Side-chain replacements in a minibinder against an NlpC/P60 domain-containing protein

Target sequence: MPAETGDIVFFPGKIGHIGMFYDANRIIHATNSENFHLSDNQTMDGGSISYMTSRAFRPPWSKLPAGQEAVKKAELRRVADRMKDIATYGLYRAFRLWAGNSSFGPGAEARLAKYRARLDGTATDADRKFVTHITCSEAVMLTYQLAFPDREAPFFIRLDAAHTMPNTLADWLQKNGWTAESV

Starting binder: MEEVIKRLLENEDAFDEYMEALREFLNEYADSDSDDVIAALGAYGKGFAEHMKKYYGASDEEFEAFFDEYDKYDNPEDVLDVIQKFYDKVKSR

Here is the predicted structure of the unmutated complex.
Amino acid sequence: MPAETGDIVFFPGKIGHIGMFYDANRIIHATNSENFHLSDNQTMDGGSISYMTSRAFRPPWSKLPAGQEAVKKAELRRVADRMKDIATYGLYRAFRLWAGNSSFGPGAEARLAKYRARLDGTATDADRKFVTHITCSEAVMLTYQLAFPDREAPFFIRLDAAHTMPNTLADWLQKNGWTAESV
Amino acid sequence: MEEVIKRLLENEDAFDEYMEALREFLNEYADSDSDDVIAALGAYGKGFAEHMKKYYGASDEEFEAFFDEYDKYDNPEDVLDVIQKFYDKVKSR
Repeated sequence: MPAETGDIVFFPGKIGHIGMFYDANRIIHATNSENFHLSDNQTMDGGSISYMTSRAFRPPWSKLPAGQEAVKKAELRRVADRMKDIATYGLYRAFRLWAGNSSFGPGAEARLAKYRARLDGTATDADRKFVTHITCSEAVMLTYQLAFPDREAPFFIRLDAAHTMPNTLADWLQKNGWTAESV
Repeated sequence: MEEVIKRLLENEDAFDEYMEALREFLNEYADSDSDDVIAALGAYGKGFAEHMKKYYGASDEEFEAFFDEYDKYDNPEDVLDVIQKFYDKVKSR
């Protein structure tokens, strides 16, 4: 199945790595050394993360009204392009990944509102004091949460991005109508 | 390194040893992209959270406040200080 905008890709490891296809050939993802950036899918093999053994999950685009898939893919790209302006990779955030509950609750809501304010240009001075360091899984989850405001739709990944492990995300996607691509 | 986390989970008095191990880890590996380093740092966080819940009854609300403060910083000394202060505050209440 050819890759396309919005496919969430998982690269194996003890934790693993996560990115999102920006288009058929490029993945947008966050790393400590390069922050939020684009990588060519074909040239990512052979590093610390083997992209040749990855798997991907496709959003349930067919659940959108006719014509809305293209609009939402454009919104994903717009938000993904802005992520480097509103968040920075932070290895220290890995400390909190397992330290809480992955359920989407009031803390996740408050954090998402702060990122939304930065994205929309309405952040207060207090909001600007919030350090926006994120991990690879958090970056992809926030991109979807910011692009798809309907909290009940399967495109809003209803998990706490700050406390969600890659495997927890994969399980959620499978259970919420995303289509797994075999490797 | 996982042995110090195991001791933290099994012994209330292991916190100082844990903090020294974490300090050494952060100073050595702060710029890594290694999956092993990310996993190890996550294990430190999980162990800390389980220790605080087990021995001192730390609540989800207390952890949210802790992480609101923790999220303000981007260097080893400051994050270690926030961890130490949370430990002291919860232990002494």

All structures and effects on binding described here are computed predictions, not measurements.

Step 1. L26M/D74N changes binder Leu26 in helix 2, which packs against target Tyr92, and loop residue Asp74, which rests on target His133. The pair is predicted to be beneficial and becomes the incumbent. Met26 adds a backbone hydrogen bond to Tyr92, while Asn74 keeps His133 and bonds to the target backbone at Tyr89 and Leu91. An amide can donate hydrogen bonds where a carboxylate cannot, which may help, although neither replacement is isolated.

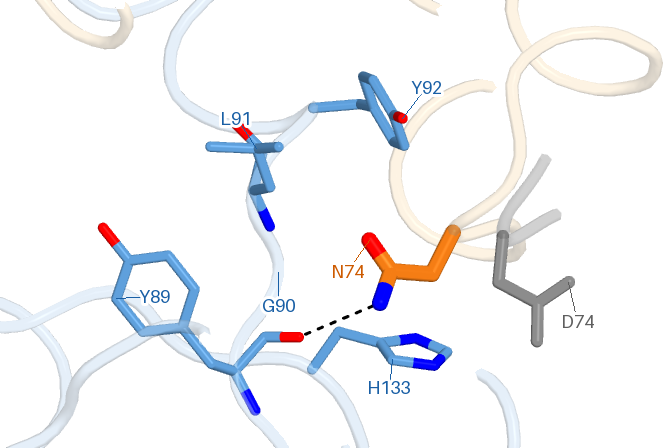
D74N beside target Tyr89, Gly90, Leu91, Tyr92 and His133, with the old side chain gray, the new one orange and the target blue. The close-ups each come from a single predicted structure, whose polar contacts are dashed; a bond that most other predictions lack is treated as absent in the text.

Step 2. In Y18F/Y87H, binder Tyr18 (helix 2) only grazes target Phe95, and Tyr87 (helix 5) has no lasting contact. The variant is less likely to bind, by the model. Neither new residue engages the target, and binder Met26 loses its hydrogen bond, so the effect is probably indirect.

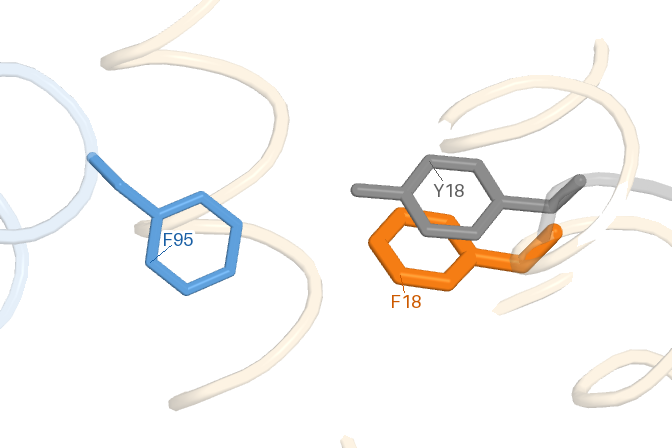
Y18F with target Phe95.

Step 3. D68Y/K72V replaces two charges on helix 4: Asp68, at the fringe of target Arg111, and Lys72, near target Lys129 and His133. The change is predicted to be deleterious. Tyr68 meets target Lys114 and Val72 brushes target Val131, but binder Met26, Ala30 and Asp71 each lose a backbone hydrogen bond. Peripheral packing apparently does not compensate.

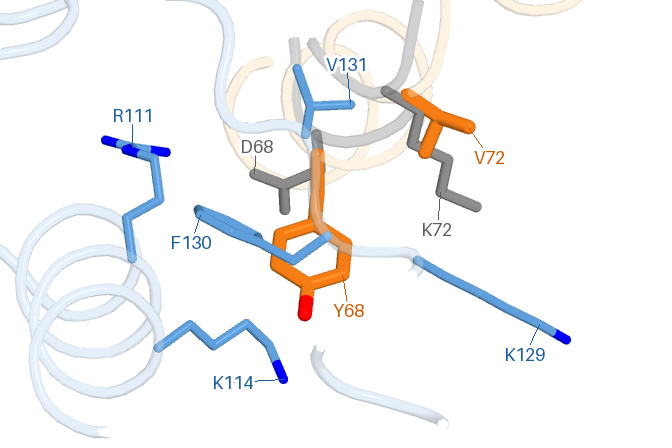
K72V and D68Y with target Arg111, Lys114, Lys129, Phe130 and Val131.

Step 4. D35M/Y70D alters Asp35 in helix 3, which hydrogen-bonds to the backbone of target Lys14, Ile15 and Gly16, and Tyr70 in helix 4, which lies against target Tyr92 and Phe95 and bonds to the Tyr92 backbone. The predicted effect is severely damaging. Met35 shifts to target Gly16 and His17, Asp70 disengages, and the salt bridge from binder Asp36 to Lys14 breaks. Both plausibly mismatch their sites, with a nonpolar side chain facing backbone amides and a charge facing aromatic rings.

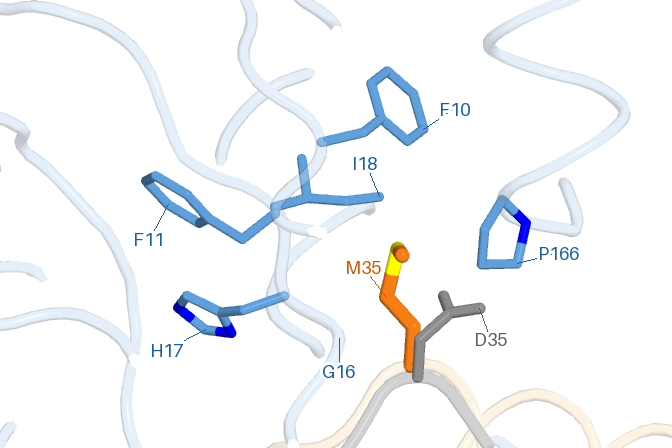
D35M near target Gly16, His17 and Ile18, with the earlier binder laid onto the new pose.

Step 5. D35E/F63P lengthens the same aspartate and replaces binder Phe63, which packs on target Trp98. Binding becomes less likely, by the model. Glu35 retains the bonds to Lys14 and Ile15 but not Gly16, and Pro63 leaves Trp98. The longer carboxylate may fit the target loop less closely, and the lost aromatic contact could matter as much.

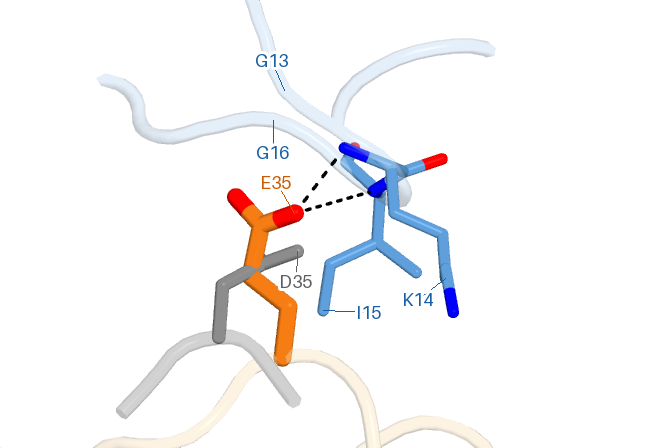
D35E with target Gly13, Lys14, Ile15 and Gly16.

Step 6. L41A/P76A trims Leu41 in helix 3, which touches target Leu91 and Ala94, and Pro76 in helix 5, which sits against target Tyr92. This combination is predicted to be damaging. Ala41 reaches only Leu91, and Ala76 trades its packing for a backbone hydrogen bond to Tyr92. Reduced coverage of the hydrophobic target helix is the likely cost.

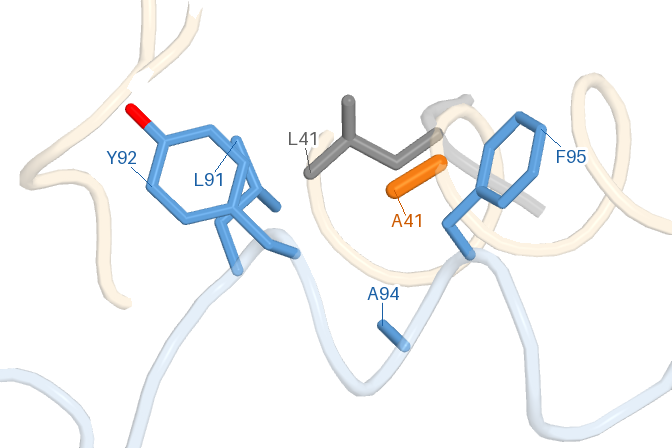
L41A with target Leu91, Tyr92, Ala94 and Phe95.

Step 7. K46P/D71S involves Lys46 in helix 3, lying along target Trp98, and Asp71 in helix 4, salt-bridged to target Arg93 and Arg96. By the model, the variant is far less likely to bind. Pro46 still touches Trp98, and Ser71 hydrogen-bonds to both arginines but cannot balance their charge. Lost charge pairing, a proline-strained helix, or both could be responsible.

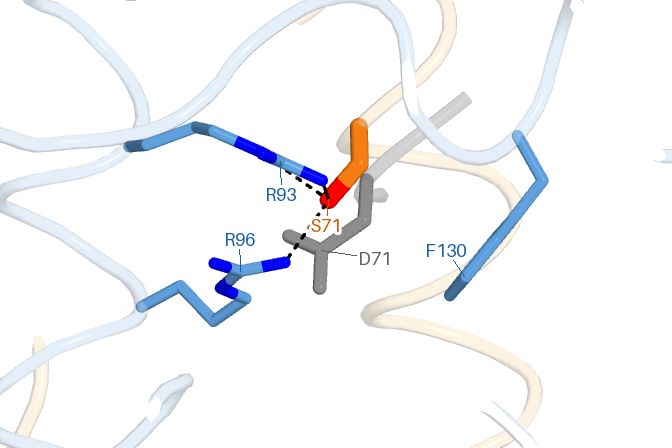
D71S with target Arg93, Arg96 and Phe130.

Step 8. A30K/Y70M changes loop residue Ala30, whose backbone bonds to target Asn32, and Tyr70, the partner of target Tyr92 and Phe95. The pair is predicted to be advantageous and is carried forward. Lys30 preserves the backbone bond. Met70 packs against both rings without the tyrosine's hydrogen bond, while binder Leu41 gains Tyr92 and binder Glu64 pairs with target Arg96. Together with step 4, this suggests that position 70 needs nonpolar bulk more than a hydroxyl.

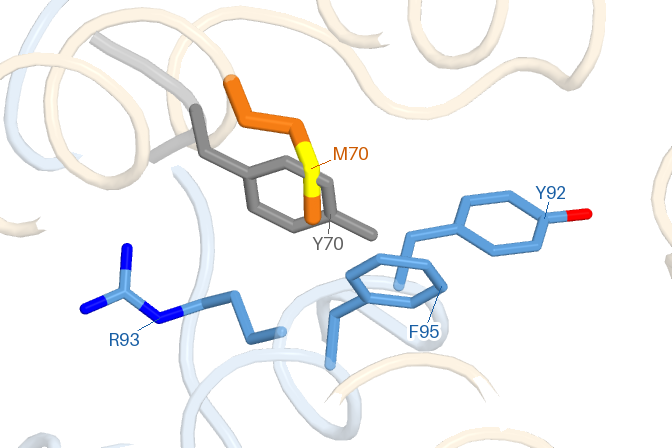
Y70M with target Tyr92, Arg93 and Phe95.

Step 9. Y44M/N75D replaces Tyr44 in helix 3, packed on target Phe95, and loop residue Asn75, at the edge of target Tyr92. The resulting binder is more likely to bind, by the model, and takes over as incumbent. Both new residues make only marginal contact, and the Glu64 salt bridge disappears, but binder Ala49 and Phe67 now pack on target Trp98. The benefit may come from this resettling of neighbors.

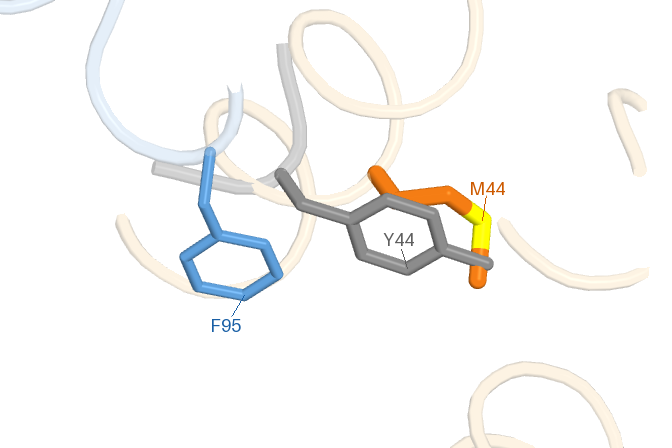
Y44M with target Phe95.

Step 10. I38V/A39S affects adjacent helix 3 residues: Ile38 contacts target Ile15, and Ala39 contacts both Ile15 and Lys14. A strongly deleterious effect is predicted. The new side chains keep these partners, yet binder Ala49 and Phe67 lose target Trp98, and binder Asp33 loses a hydrogen bond to target Ser33. A smaller, more polar surface against Ile15 may seat the helix differently.

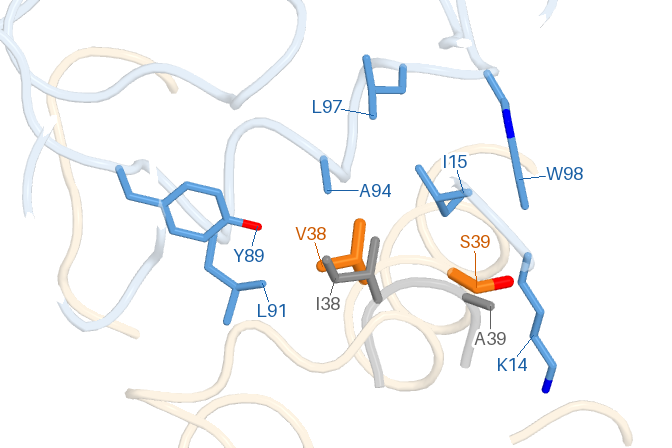
I38V and A39S with nearby target residues, including Lys14, Ile15 and Trp98.

Step 11. Y29N/A43S changes binder Tyr29 (helix 2), which scarcely reaches target Leu91, and Ala43 (helix 3), which has no regular partner. The replacements are predicted to be deleterious. Asn29 stays marginal, Ser43 skims target Trp98, and binder Asp68 gains salt bridges to target Arg96 and Arg111. The contacts do not explain this result.

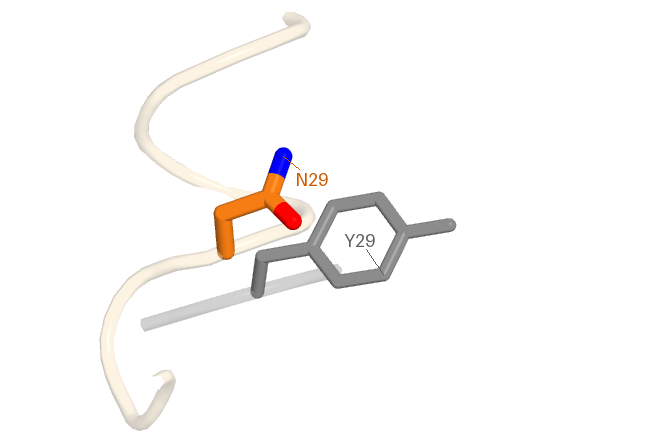
Y29N, with no target residue close enough to be drawn.

Step 12. I38V/A43S recombines replacements at Ile38, the neighbor of target Ile15, and the unengaged Ala43. The likelihood of binding falls, by the model. Val38 holds Ile15, but binder Leu41 loses target Ala94, and Ala49 and Phe67 lose Trp98. That last loss accompanies both Val38 variants, hinting that isoleucine helps position helix 3. The steeper decline in step 10 suggests that serine costs more at 39 than at 43.

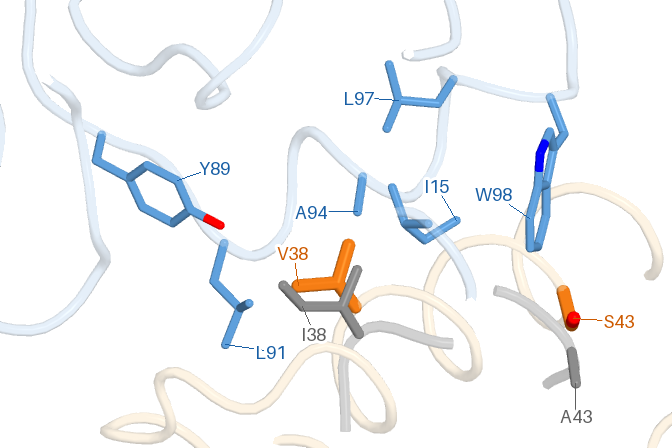
I38V and A43S with nearby target residues, including Ile15, Ala94 and Trp98.

Step 13. D35H/G42V replaces Asp35, bonded to the target's Lys14–Gly16 backbone, and Gly42 in helix 3, close to target Ala94, Phe95, Leu97 and Trp98. The prediction is that the pair is damaging. Val42 packs on Ile15, Ala94 and Trp98, but His35 makes none of the aspartate's hydrogen bonds. Their loss probably outweighs the added packing, though valine may also crowd the site.

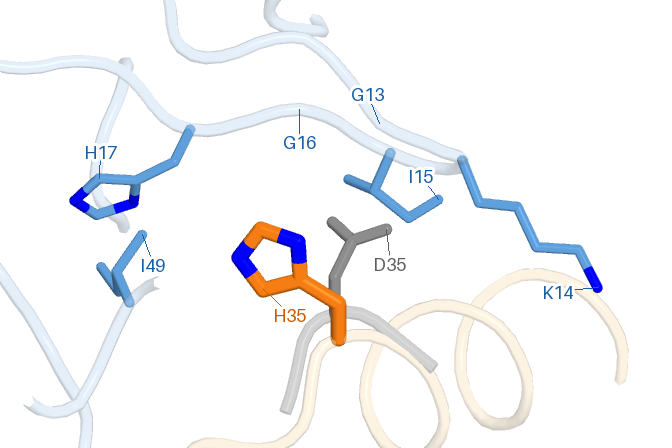
D35H with target Gly13 through His17 and Ile49.

Step 14. G45Y/D75I enlarges Gly45 in helix 3, whose backbone bonds to target Trp98, and changes Asp75, on the margin of target Tyr92. The variant is much less likely to bind, by the model. No reliable complex emerges, so new contacts cannot be assigned. One plausible cause is that a tyrosine ring cannot fit where the backbone approaches Trp98 so closely.

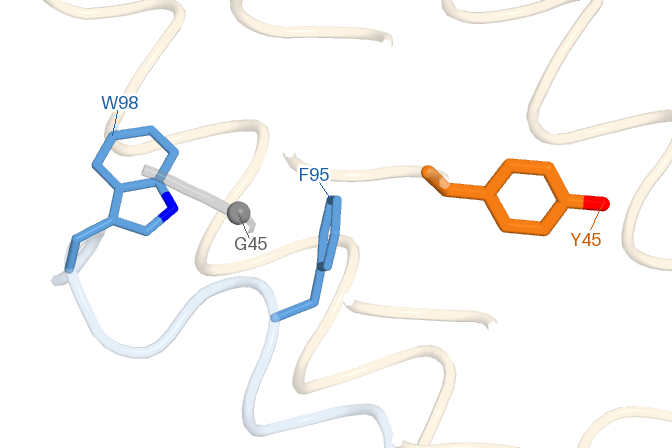
G45Y near target Phe95 and Trp98, with the variant laid onto the earlier design's pose.

Step 15. D31R/L41F reverses the charge of loop residue Asp31, loosely adjoining target Asn32 and Ser33, and enlarges Leu41, which now touches target Leu91, Tyr92 and Ala94. A deleterious effect is predicted. Arg31 remains peripheral, Phe41 misses Ala94, and binder Ala49 and Phe67 leave Trp98. As alanine also loses Ala94 in step 6, leucine's shape appears to suit this site best of the three.

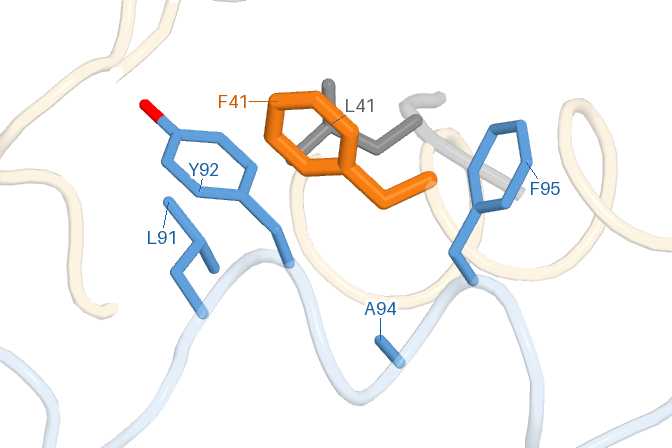
L41F with target Leu91, Tyr92, Ala94 and Phe95.

Step 16. K53F/Y73S changes Lys53 in helix 3, which has no persistent target contact, and loop residue Tyr73, which grazes target His133. The pair is predicted to be highly damaging. Phe53 finds no partner, and Ser73 gains a backbone bond to target Arg93, while binder Lys30 and Asp35 lose bonds to target Asn32 and Gly16. The local contacts do not account for so large an effect, and Tyr73 may support the binder's own fold.

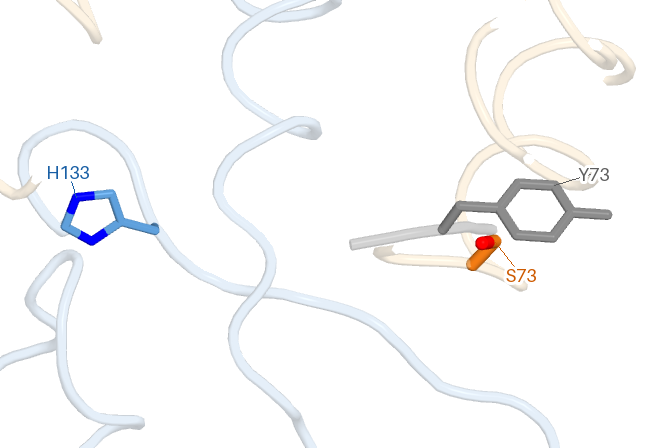
Y73S with target His133.

The best design is the incumbent from step 9, carrying L26M/A30K/Y44M/Y70M/D74N/N75D. By the model, it is far more likely to bind than the starting binder, and its interface is confidently predicted.

Final binder: MEEVIKRLLENEDAFDEYMEALREFMNEYKDSDSDDVIAALGAMGKGFAEHMKKYYGASDEEFEAFFDEMDKYNDPEDVLDVIQKFYDKVKSR

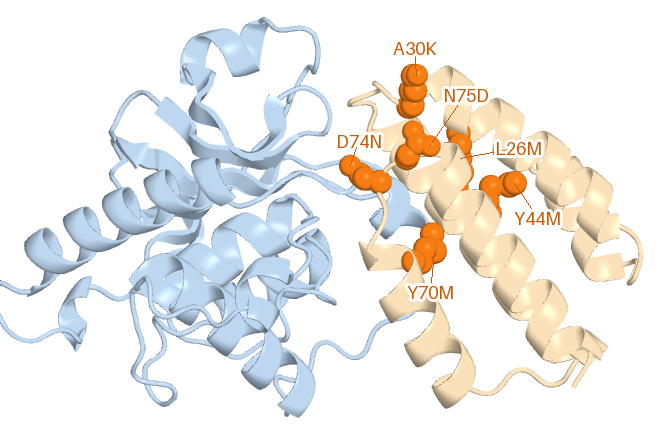
The final complex, with the target pale blue, the binder pale orange and side chains that differ from the start as orange spheres.

Although paired replacements leave individual contributions uncertain, the predictions favor a fitted hydrophobic surface over target Leu91, Tyr92, Ala94, Phe95 and Trp98. Binder Met26, Leu41, Met70 and Pro76 surround Tyr92; Leu22, Phe48, Phe66 and Ile83 cover Phe95; and Lys46, Ala49 and Phe67 meet Trp98, with glycine at 45 allowing close approach. Ile38 and Ala39 supply nonpolar packing against target Ile15.

Around this core, the predictions favor a short carboxylate at binder position 35 for the target's Lys14–Gly16 backbone, acidic residues at 36 for Lys14 and at 71 for Arg93 and Arg96, and an amide at 74 for the Tyr89 and Leu91 backbone. The binder's 30–33 loop adds hydrogen bonds to target Asn32 and Ser33. The predictions disfavor variants that replace Asp35 or Asp71, put a charge at 70, resize Leu41, shorten Ile38, make 39 polar, or introduce bulk at 45 or proline at 46.